# Side-chain replacements in a nanobody against a Hyphomicrobiales RNA-binding protein

The target, an RNA-binding protein from Hyphomicrobiales or possibly one domain of it: MGNERQRIDKWLWHARIVRTRSDAARLVEAGHTRVNGQRVTAPGHALRLGDVVTVALDRSVRVIEVAGFCERRGSPRDAVVTYRSLEPGA

The starting binder, a nanobody (VHH): EVQLVESGGGVVQPGGSLRLSCAASGFALRYFDMAWYRQAAGIERELIASIEPDGTTKYVDSVKGRFTISRDNSENTMYLQMNSLRAEDTGLYYCARIHFVTGEPTYWGQGTLVTVSS

The two are predicted to dock like this:
């Protein structure tokens, strides 16, 4: 938990919500993300701990809380500690 | 699993009021676009009101000023307050969870019947 902020495109990729960094940037630019209920289209939008990110994928929408940041994209084990799902029973 | 359960439908005279409820389970309603649709006999379901996570509401012209969509996040429930009801408001009312990019409903309730008659 060294960083207090991270770009949304980088974070989505580090958290393994999106497979590549460029796909994450495209997803954000296309208007497929919200932060704290507000639509975000800038891939460089800075996230803070506790922000709630909503991500619209093809057939689903995920609601996830920012729980941490990593310096690099690590293992799936590293990724899982960077977010919390906010859905009961999910 | 995602479930939506409507209630509050019934028979009412013209000019009367009803409040519909949509109880959500399996997801936190406050993070999703939600909507009410209605279906009169012989026609397709039509969108009548929607609410977004930031509280923005939208209505079709035929219900503006008479219907109010709202939600109670602590109860995980959406509402439709229907005032000044008319015979043409008769139909089956559904709540829906909306994919916020496509605008298409992804989950539906079973519907609750509203009948406006003298």

Residues are numbered sequentially along each chain, not by an antibody scheme. The site combined a hydrophobic strand surface, including target Val52, Ala56, Val61 and Val63, with the charged Arg34 and neighboring loops. The binder's CDR1 lay against the valines, its Asp33 and Glu52 paired with target Arg34, and CDR3 covered the area around target His32 and Ala56. All structures, and every verdict on binding, came from computation rather than experiment.

Each mutant was built from and compared with the reference, the best design so far, initially the starting nanobody.

## D54T and F100Y

Binder Asp54, in CDR2, only grazed target Gly37 and Gln38. Phe100, in CDR3, lay against target His32, Thr33, Arg34, Arg39, Thr54, Ala56 and Val61, and its backbone hydrogen-bonded to Arg39. Predicted binding was greatly reduced. The mutant had no reliable pose, and this pair alone could not show which replacement was responsible.

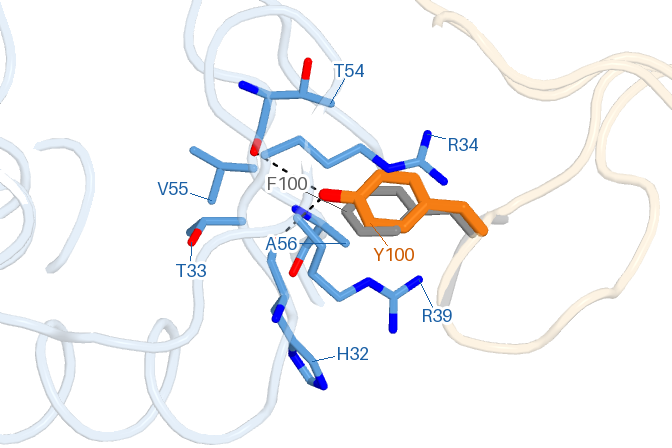
F100Y near target His32, Arg34 and Thr54, with the old side chain gray, the new one orange and target residues blue. Only one of the repeated predictions is pictured each time, with dashes for its possible hydrogen bonds; the text goes by what most predictions agree on, which may be fewer bonds.

## F32S and H99Y

Binder Phe32, in CDR1, covered target Val61 and Val63, while His99, in CDR3, touched Val61 and hydrogen-bonded to the backbone of target Leu57. Replacing both left predicted binding essentially unchanged, and the reference was kept.

Ser32 made no lasting contact, but Tyr99 rested on target Ala56 and Val61. Binder Arg97 gained a salt bridge to target Glu87, while binder Glu52 lost its bridge to Arg34. Gains and losses may have balanced.

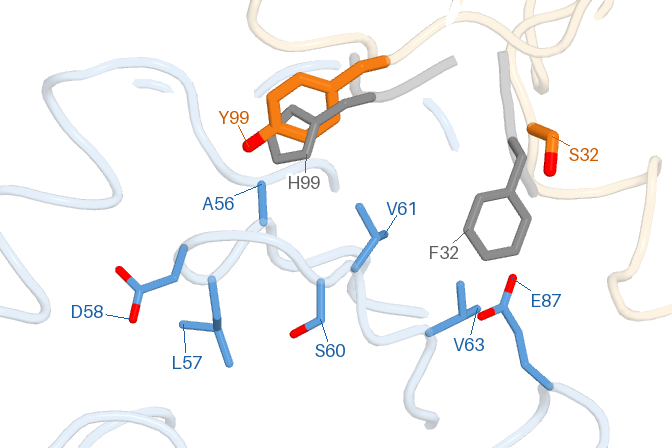
H99Y and F32S beside target Ala56, Leu57, Val61 and Val63.

## P53A and H99N

These replacements removed binder Pro53, which leaned on target Arg34 from CDR2, and the His99 ring beside target Leu57 and Val61. The mutant performed about as well as the reference in silico and was not adopted. Ala53 only brushed Arg34, and Asn99 had no steady partner, suggesting that neither original side chain was essential.

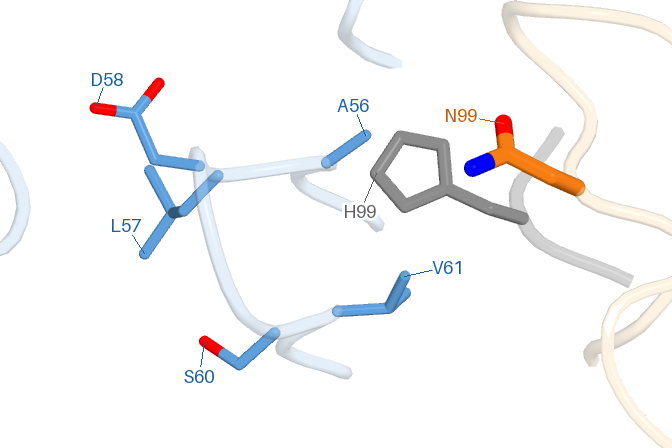
H99N with target Ala56, Leu57 and Val61.

## G26D and D33E

In CDR1, Gly26 skimmed target Glu87 and Pro88, and Asp33 formed a salt bridge with target Arg34. The mutant was predicted to bind more weakly, and could not be placed with confidence. The longer glutamate may have fitted Arg34 poorly, or Asp26 may have been repelled by Glu87.

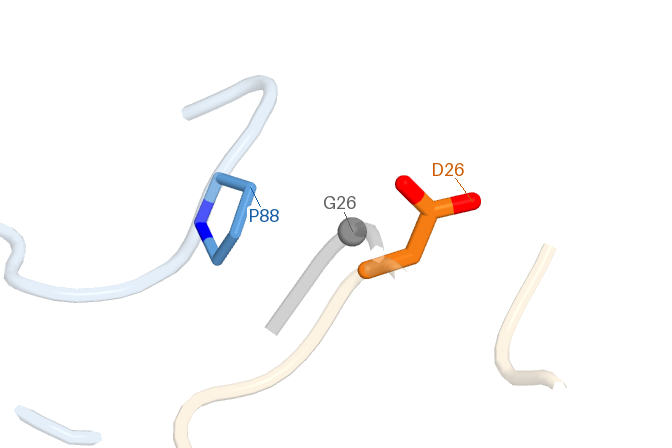
G26D next to target Pro88.

## E52T and V101W

Binder Glu52 paired with target Arg34, and Val101, in CDR3, sat against target His32 and Ala56. This mutant underperformed the reference in silico.

Trp101 reached target Ala30, Gly31 and His32, hydrogen-bonding to the last. However, Thr52 could not keep the salt bridge, and binder Phe100 lost its contacts with target Thr33 and Arg39. Either the missing charge or displacement of CDR3 by the bulky indole could have outweighed the new contacts.

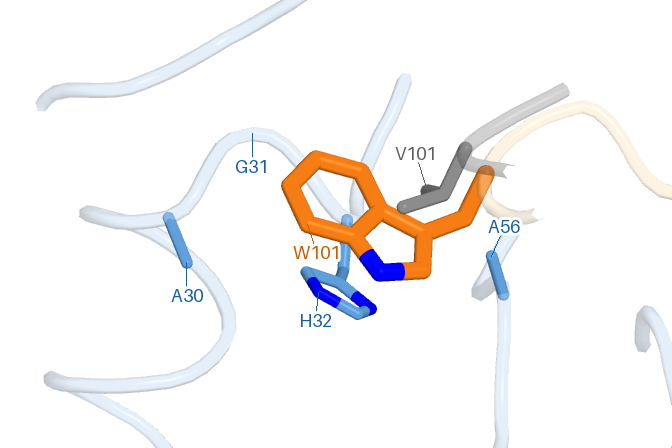
V101W beside target Ala30, Gly31, His32 and Ala56.

## F100Y

Here the only change was a hydroxyl on binder Phe100, the ring surrounded by target residues including His32, Arg34 and Thr54. Predicted binding fell sharply, and no trustworthy pose emerged. The snug site probably lacked room or a hydrogen-bond partner for the hydroxyl. This replacement was enough to account for the earlier result with D54T.

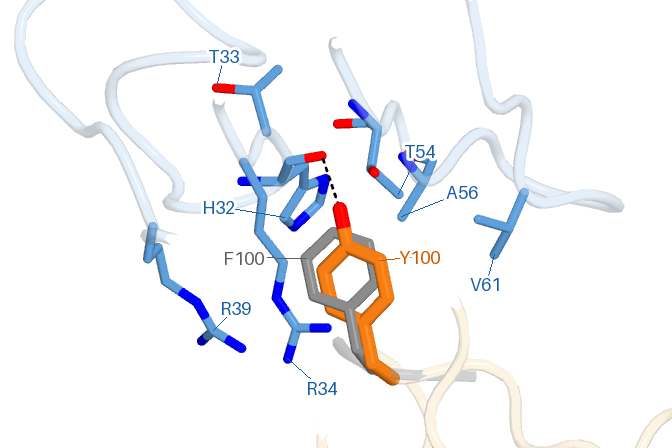
F100Y among target His32, Arg34, Arg39, Thr54 and Ala56.

## F32D

Aspartate replaced the binder ring that covered target Val61 and Val63. Predicted binding was reduced, and the pose became uncertain. Since serine had been tolerated here, at least alongside H99Y, the likely problem was the cost of stripping water from a charge beside the valines.

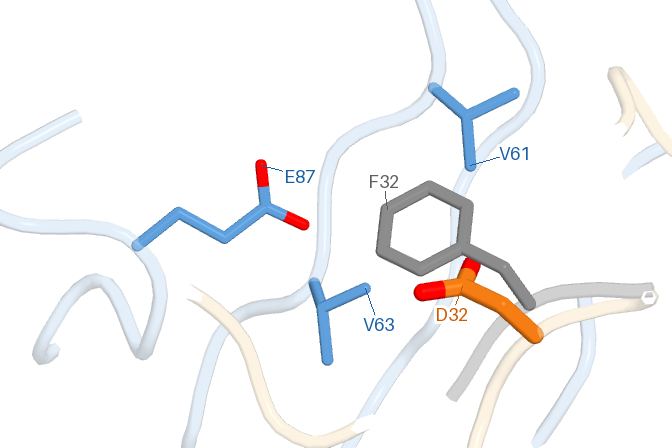
F32D with target Val61, Val63 and Glu87.

## F32K

The same ring over target Val61 and Val63 was next exchanged for lysine. The mutant was predicted to bind far more weakly, again without a dependable pose. Although target Glu87 offered an opposite charge nearby, this hydrophobic patch appeared to disfavor charges of either sign.

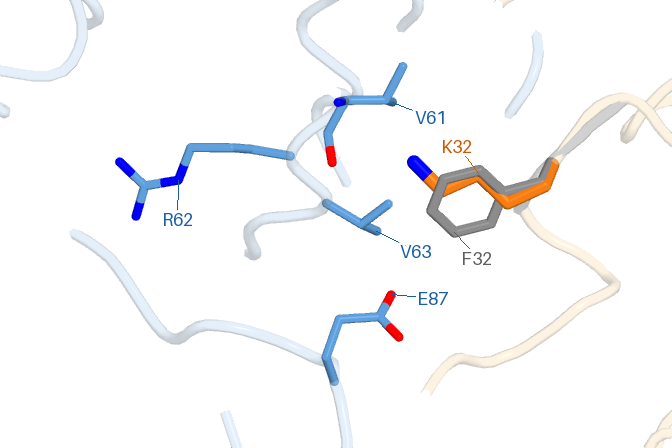
F32K laid onto the earlier design's pose, near target Val61, Val63 and Glu87.

## D33Q and P53D

Both original binder residues engaged target Arg34, Asp33 through a salt bridge and Pro53 through packing. The mutant underperformed by a wide margin in silico, and its contacts could not be assigned reliably. An acid at position 53 apparently could not stand in for the one at 33, although it may also have been harmful itself.

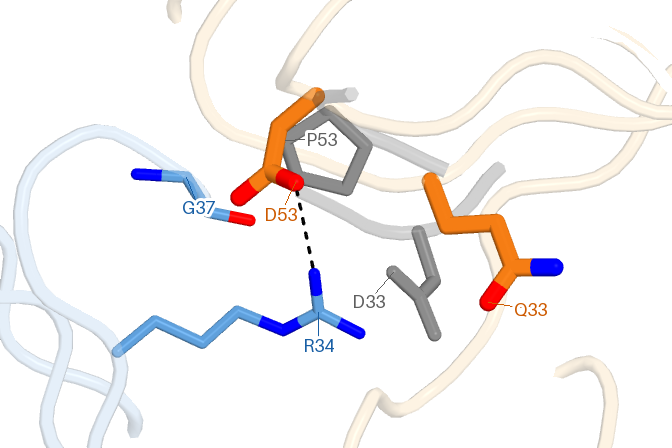
P53D and D33Q near target Arg34 and Gly37.

## A28T

Binder Ala28, in CDR1, made only glancing contact with target Leu86, Glu87 and Pro88. With threonine, predicted binding was about the same, so the reference stayed. Thr28 merely brushed Leu86, and binder His99 lost its hydrogen bond to target Leu57. The small, polar side chain seemed to add little.

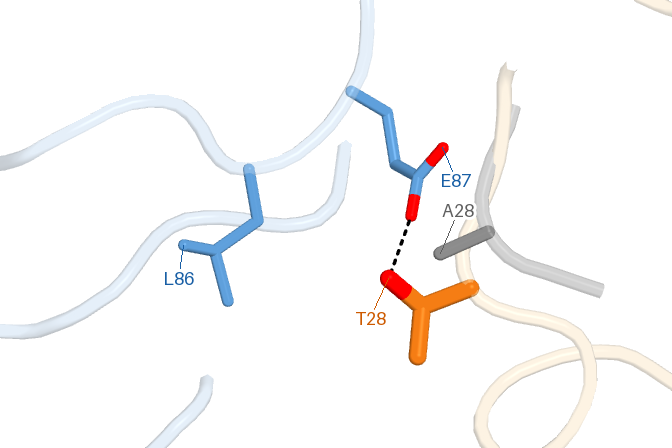
A28T beside target Leu86 and Glu87.

## V101N

Binder Val101, resting on target His32 and Ala56, became a polar residue of similar size. The result was a large reduction in predicted binding, with no well-defined pose. The amide may have given up nonpolar packing without finding hydrogen bonds to compensate.

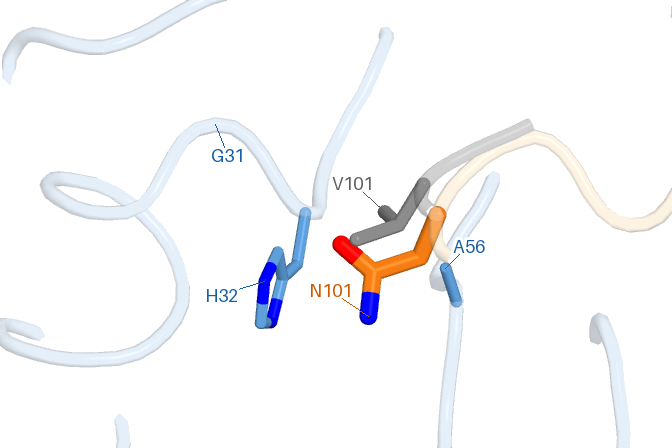
V101N with target Gly31, His32 and Ala56.

## A28I

Binder Ala28, at the fringe of target Leu86, Glu87 and Pro88, was enlarged to isoleucine. This mutant was predicted to bind more tightly and became the reference.

Ile28 packed against Leu86, probably because it offered more hydrophobic reach than alanine or threonine. Binder Pro53 also gained contact with target Gly37. Meanwhile, binder Tyr31, His99 and Phe100 lost their respective interactions with target Leu86, Leu57 and Val61, so not every starting contact needed to be preserved.

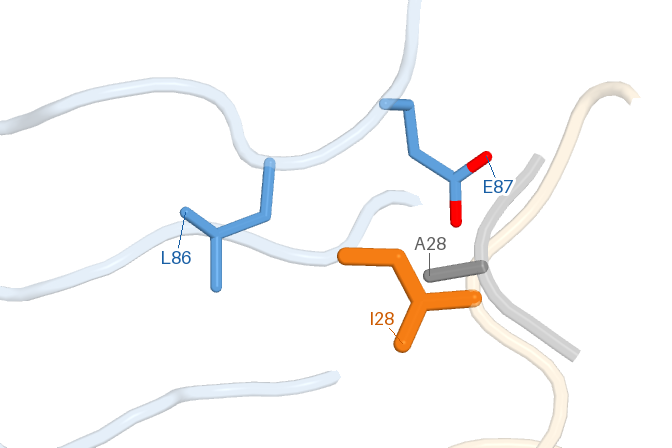
A28I beside target Leu86 and Glu87.

## G26Y and Y31I

In the reference carrying Ile28, binder Gly26 grazed target Pro88, and Tyr31 lay on target Val52 and Val63. Replacing both reduced predicted binding.

Tyr26 hardly reached target Glu87, Ile31 contacted target Gly37 instead of the valines, and binder Ile28 came away from target Leu86. The lost hydrophobic packing plausibly outweighed a new salt bridge from binder Arg97 to Glu87, though neither replacement was tested alone.

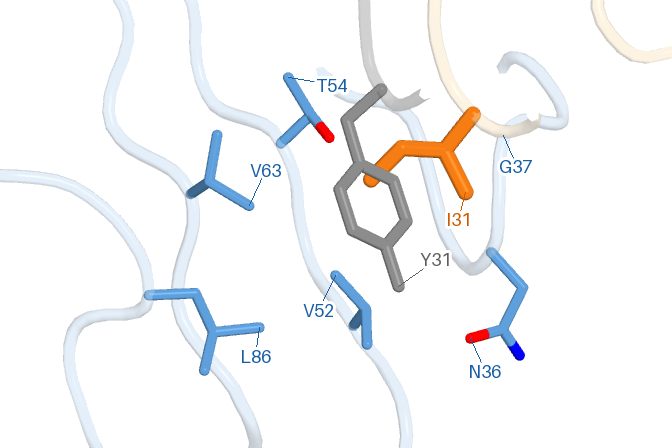
Y31I among target Gly37, Val52, Val63 and Leu86.

## I28T and H99N

Binder Ile28 rested on target Leu86, whereas His99 by now only skimmed target Ala56 and Val61. The mutant was predicted to bind much more weakly.

Thr28 made slight contact with target Leu86 and Glu87, Asn99 had no stable partner, and binder Tyr31 returned to Leu86. Losing the isoleucine probably contributed, but the contacts did not explain so large a drop, since both new residues had been tolerated earlier.

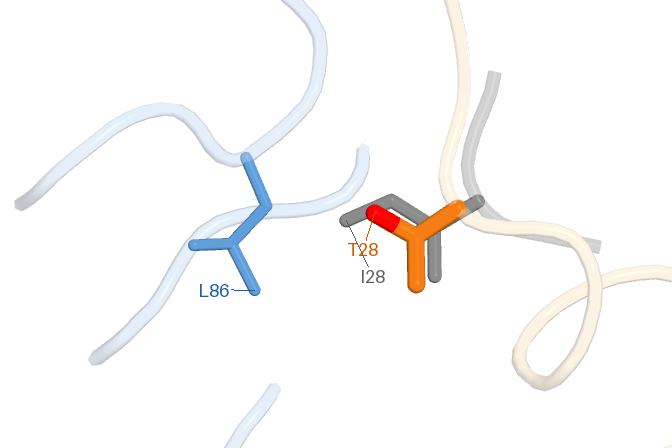
I28T next to target Leu86.

## H99A

Alanine removed the binder His99 ring and its light contact with target Ala56 and Val61. Predicted binding was effectively unchanged, and the reference kept histidine. Ala99 made no persistent contact, supporting the idea that this side chain contributed little.

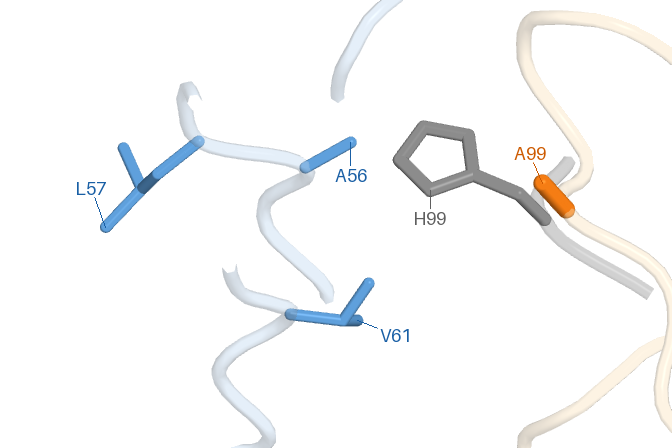
H99A with target Ala56, Leu57 and Val61.

## F32Y and V101P

Binder Phe32 covered target Val61 and Val63, and Val101 touched target His32. The mutant outperformed the reference in silico, and both replacements were carried forward with Ile28.

Tyr32 kept the valine contacts and added packing and a hydrogen bond to target Glu87. Binder Ile28 also met Glu87, hydrogen-bonding through its own backbone. Pro101 lay against target His32 and Ala56, while binder Phe100 lost its hydrogen bond to target Arg39 and its contact with Thr54. Tyrosine plausibly suited a hydrophobic patch with an acidic rim, and proline may have stiffened CDR3, but their contributions were not separated.

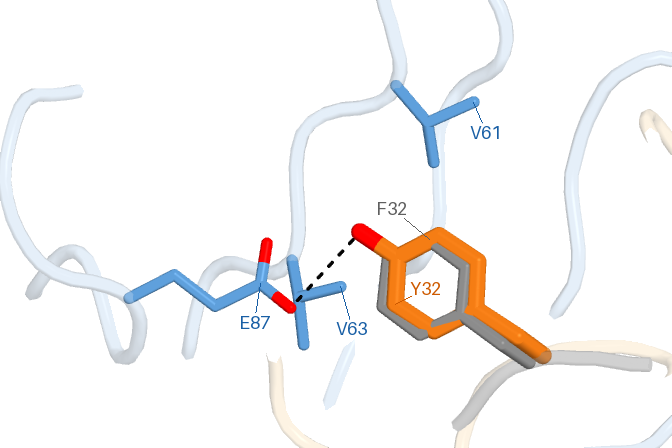
F32Y with target Val61, Val63 and Glu87.

## T106D

Binder Thr106, in CDR3, had no regular contact with the target. Aspartate made no appreciable difference to predicted binding and was not retained. Asp106 likewise stayed off the target, which probably explained why its charge was tolerated. Elsewhere, binder Phe100 regained contact with target Thr54.

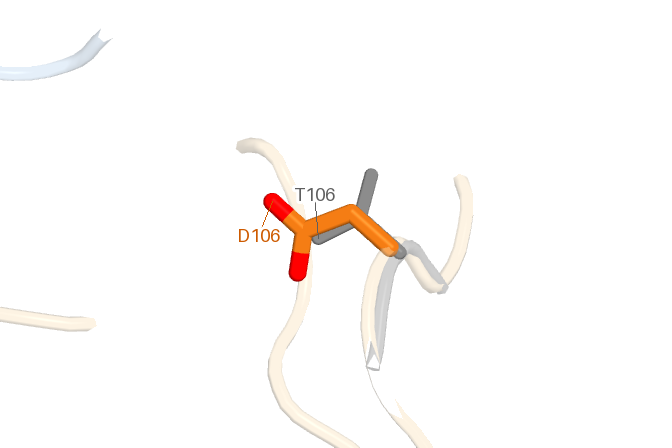
T106D, with no target residue close enough to be drawn.

## The final design

The best design carried A28I, F32Y and V101P. It was predicted to bind far more tightly than the starting nanobody, with a confidently modelled interface.

Its sequence: EVQLVESGGGVVQPGGSLRLSCAASGFILRYYDMAWYRQAAGIERELIASIEPDGTTKYVDSVKGRFTISRDNSENTMYLQMNSLRAEDTGLYYCARIHFPTGEPTYWGQGTLVTVSS

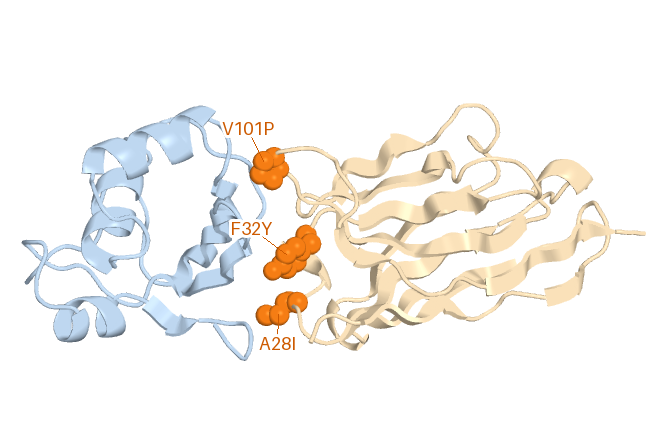
The final complex, with the target pale blue, the binder pale orange and side chains that differ from the start as orange spheres.

## What the predictions favored

In CDR1, the predictions favored hydrophobic coverage: Ile28 against target Leu86, Tyr31 on target Val52 and Val63, and Tyr32 across target Val61 and Val63 with a hydrogen bond to Glu87. Target Arg34 was best served by the short acid Asp33, with binder Pro53 packed alongside. In CDR3, the preferred residues were phenylalanine at 100, against target His32, Arg34 and Ala56, and a compact nonpolar residue, valine or proline, at 101. Binder positions 99 and 106 appeared more permissive.

The clearest things to avoid in the binder were a hydroxyl on Phe100, a charge at 32 and asparagine at 101. Replacing Tyr31 or Asp33 also accompanied weaker predicted binding, although that evidence came only from paired replacements.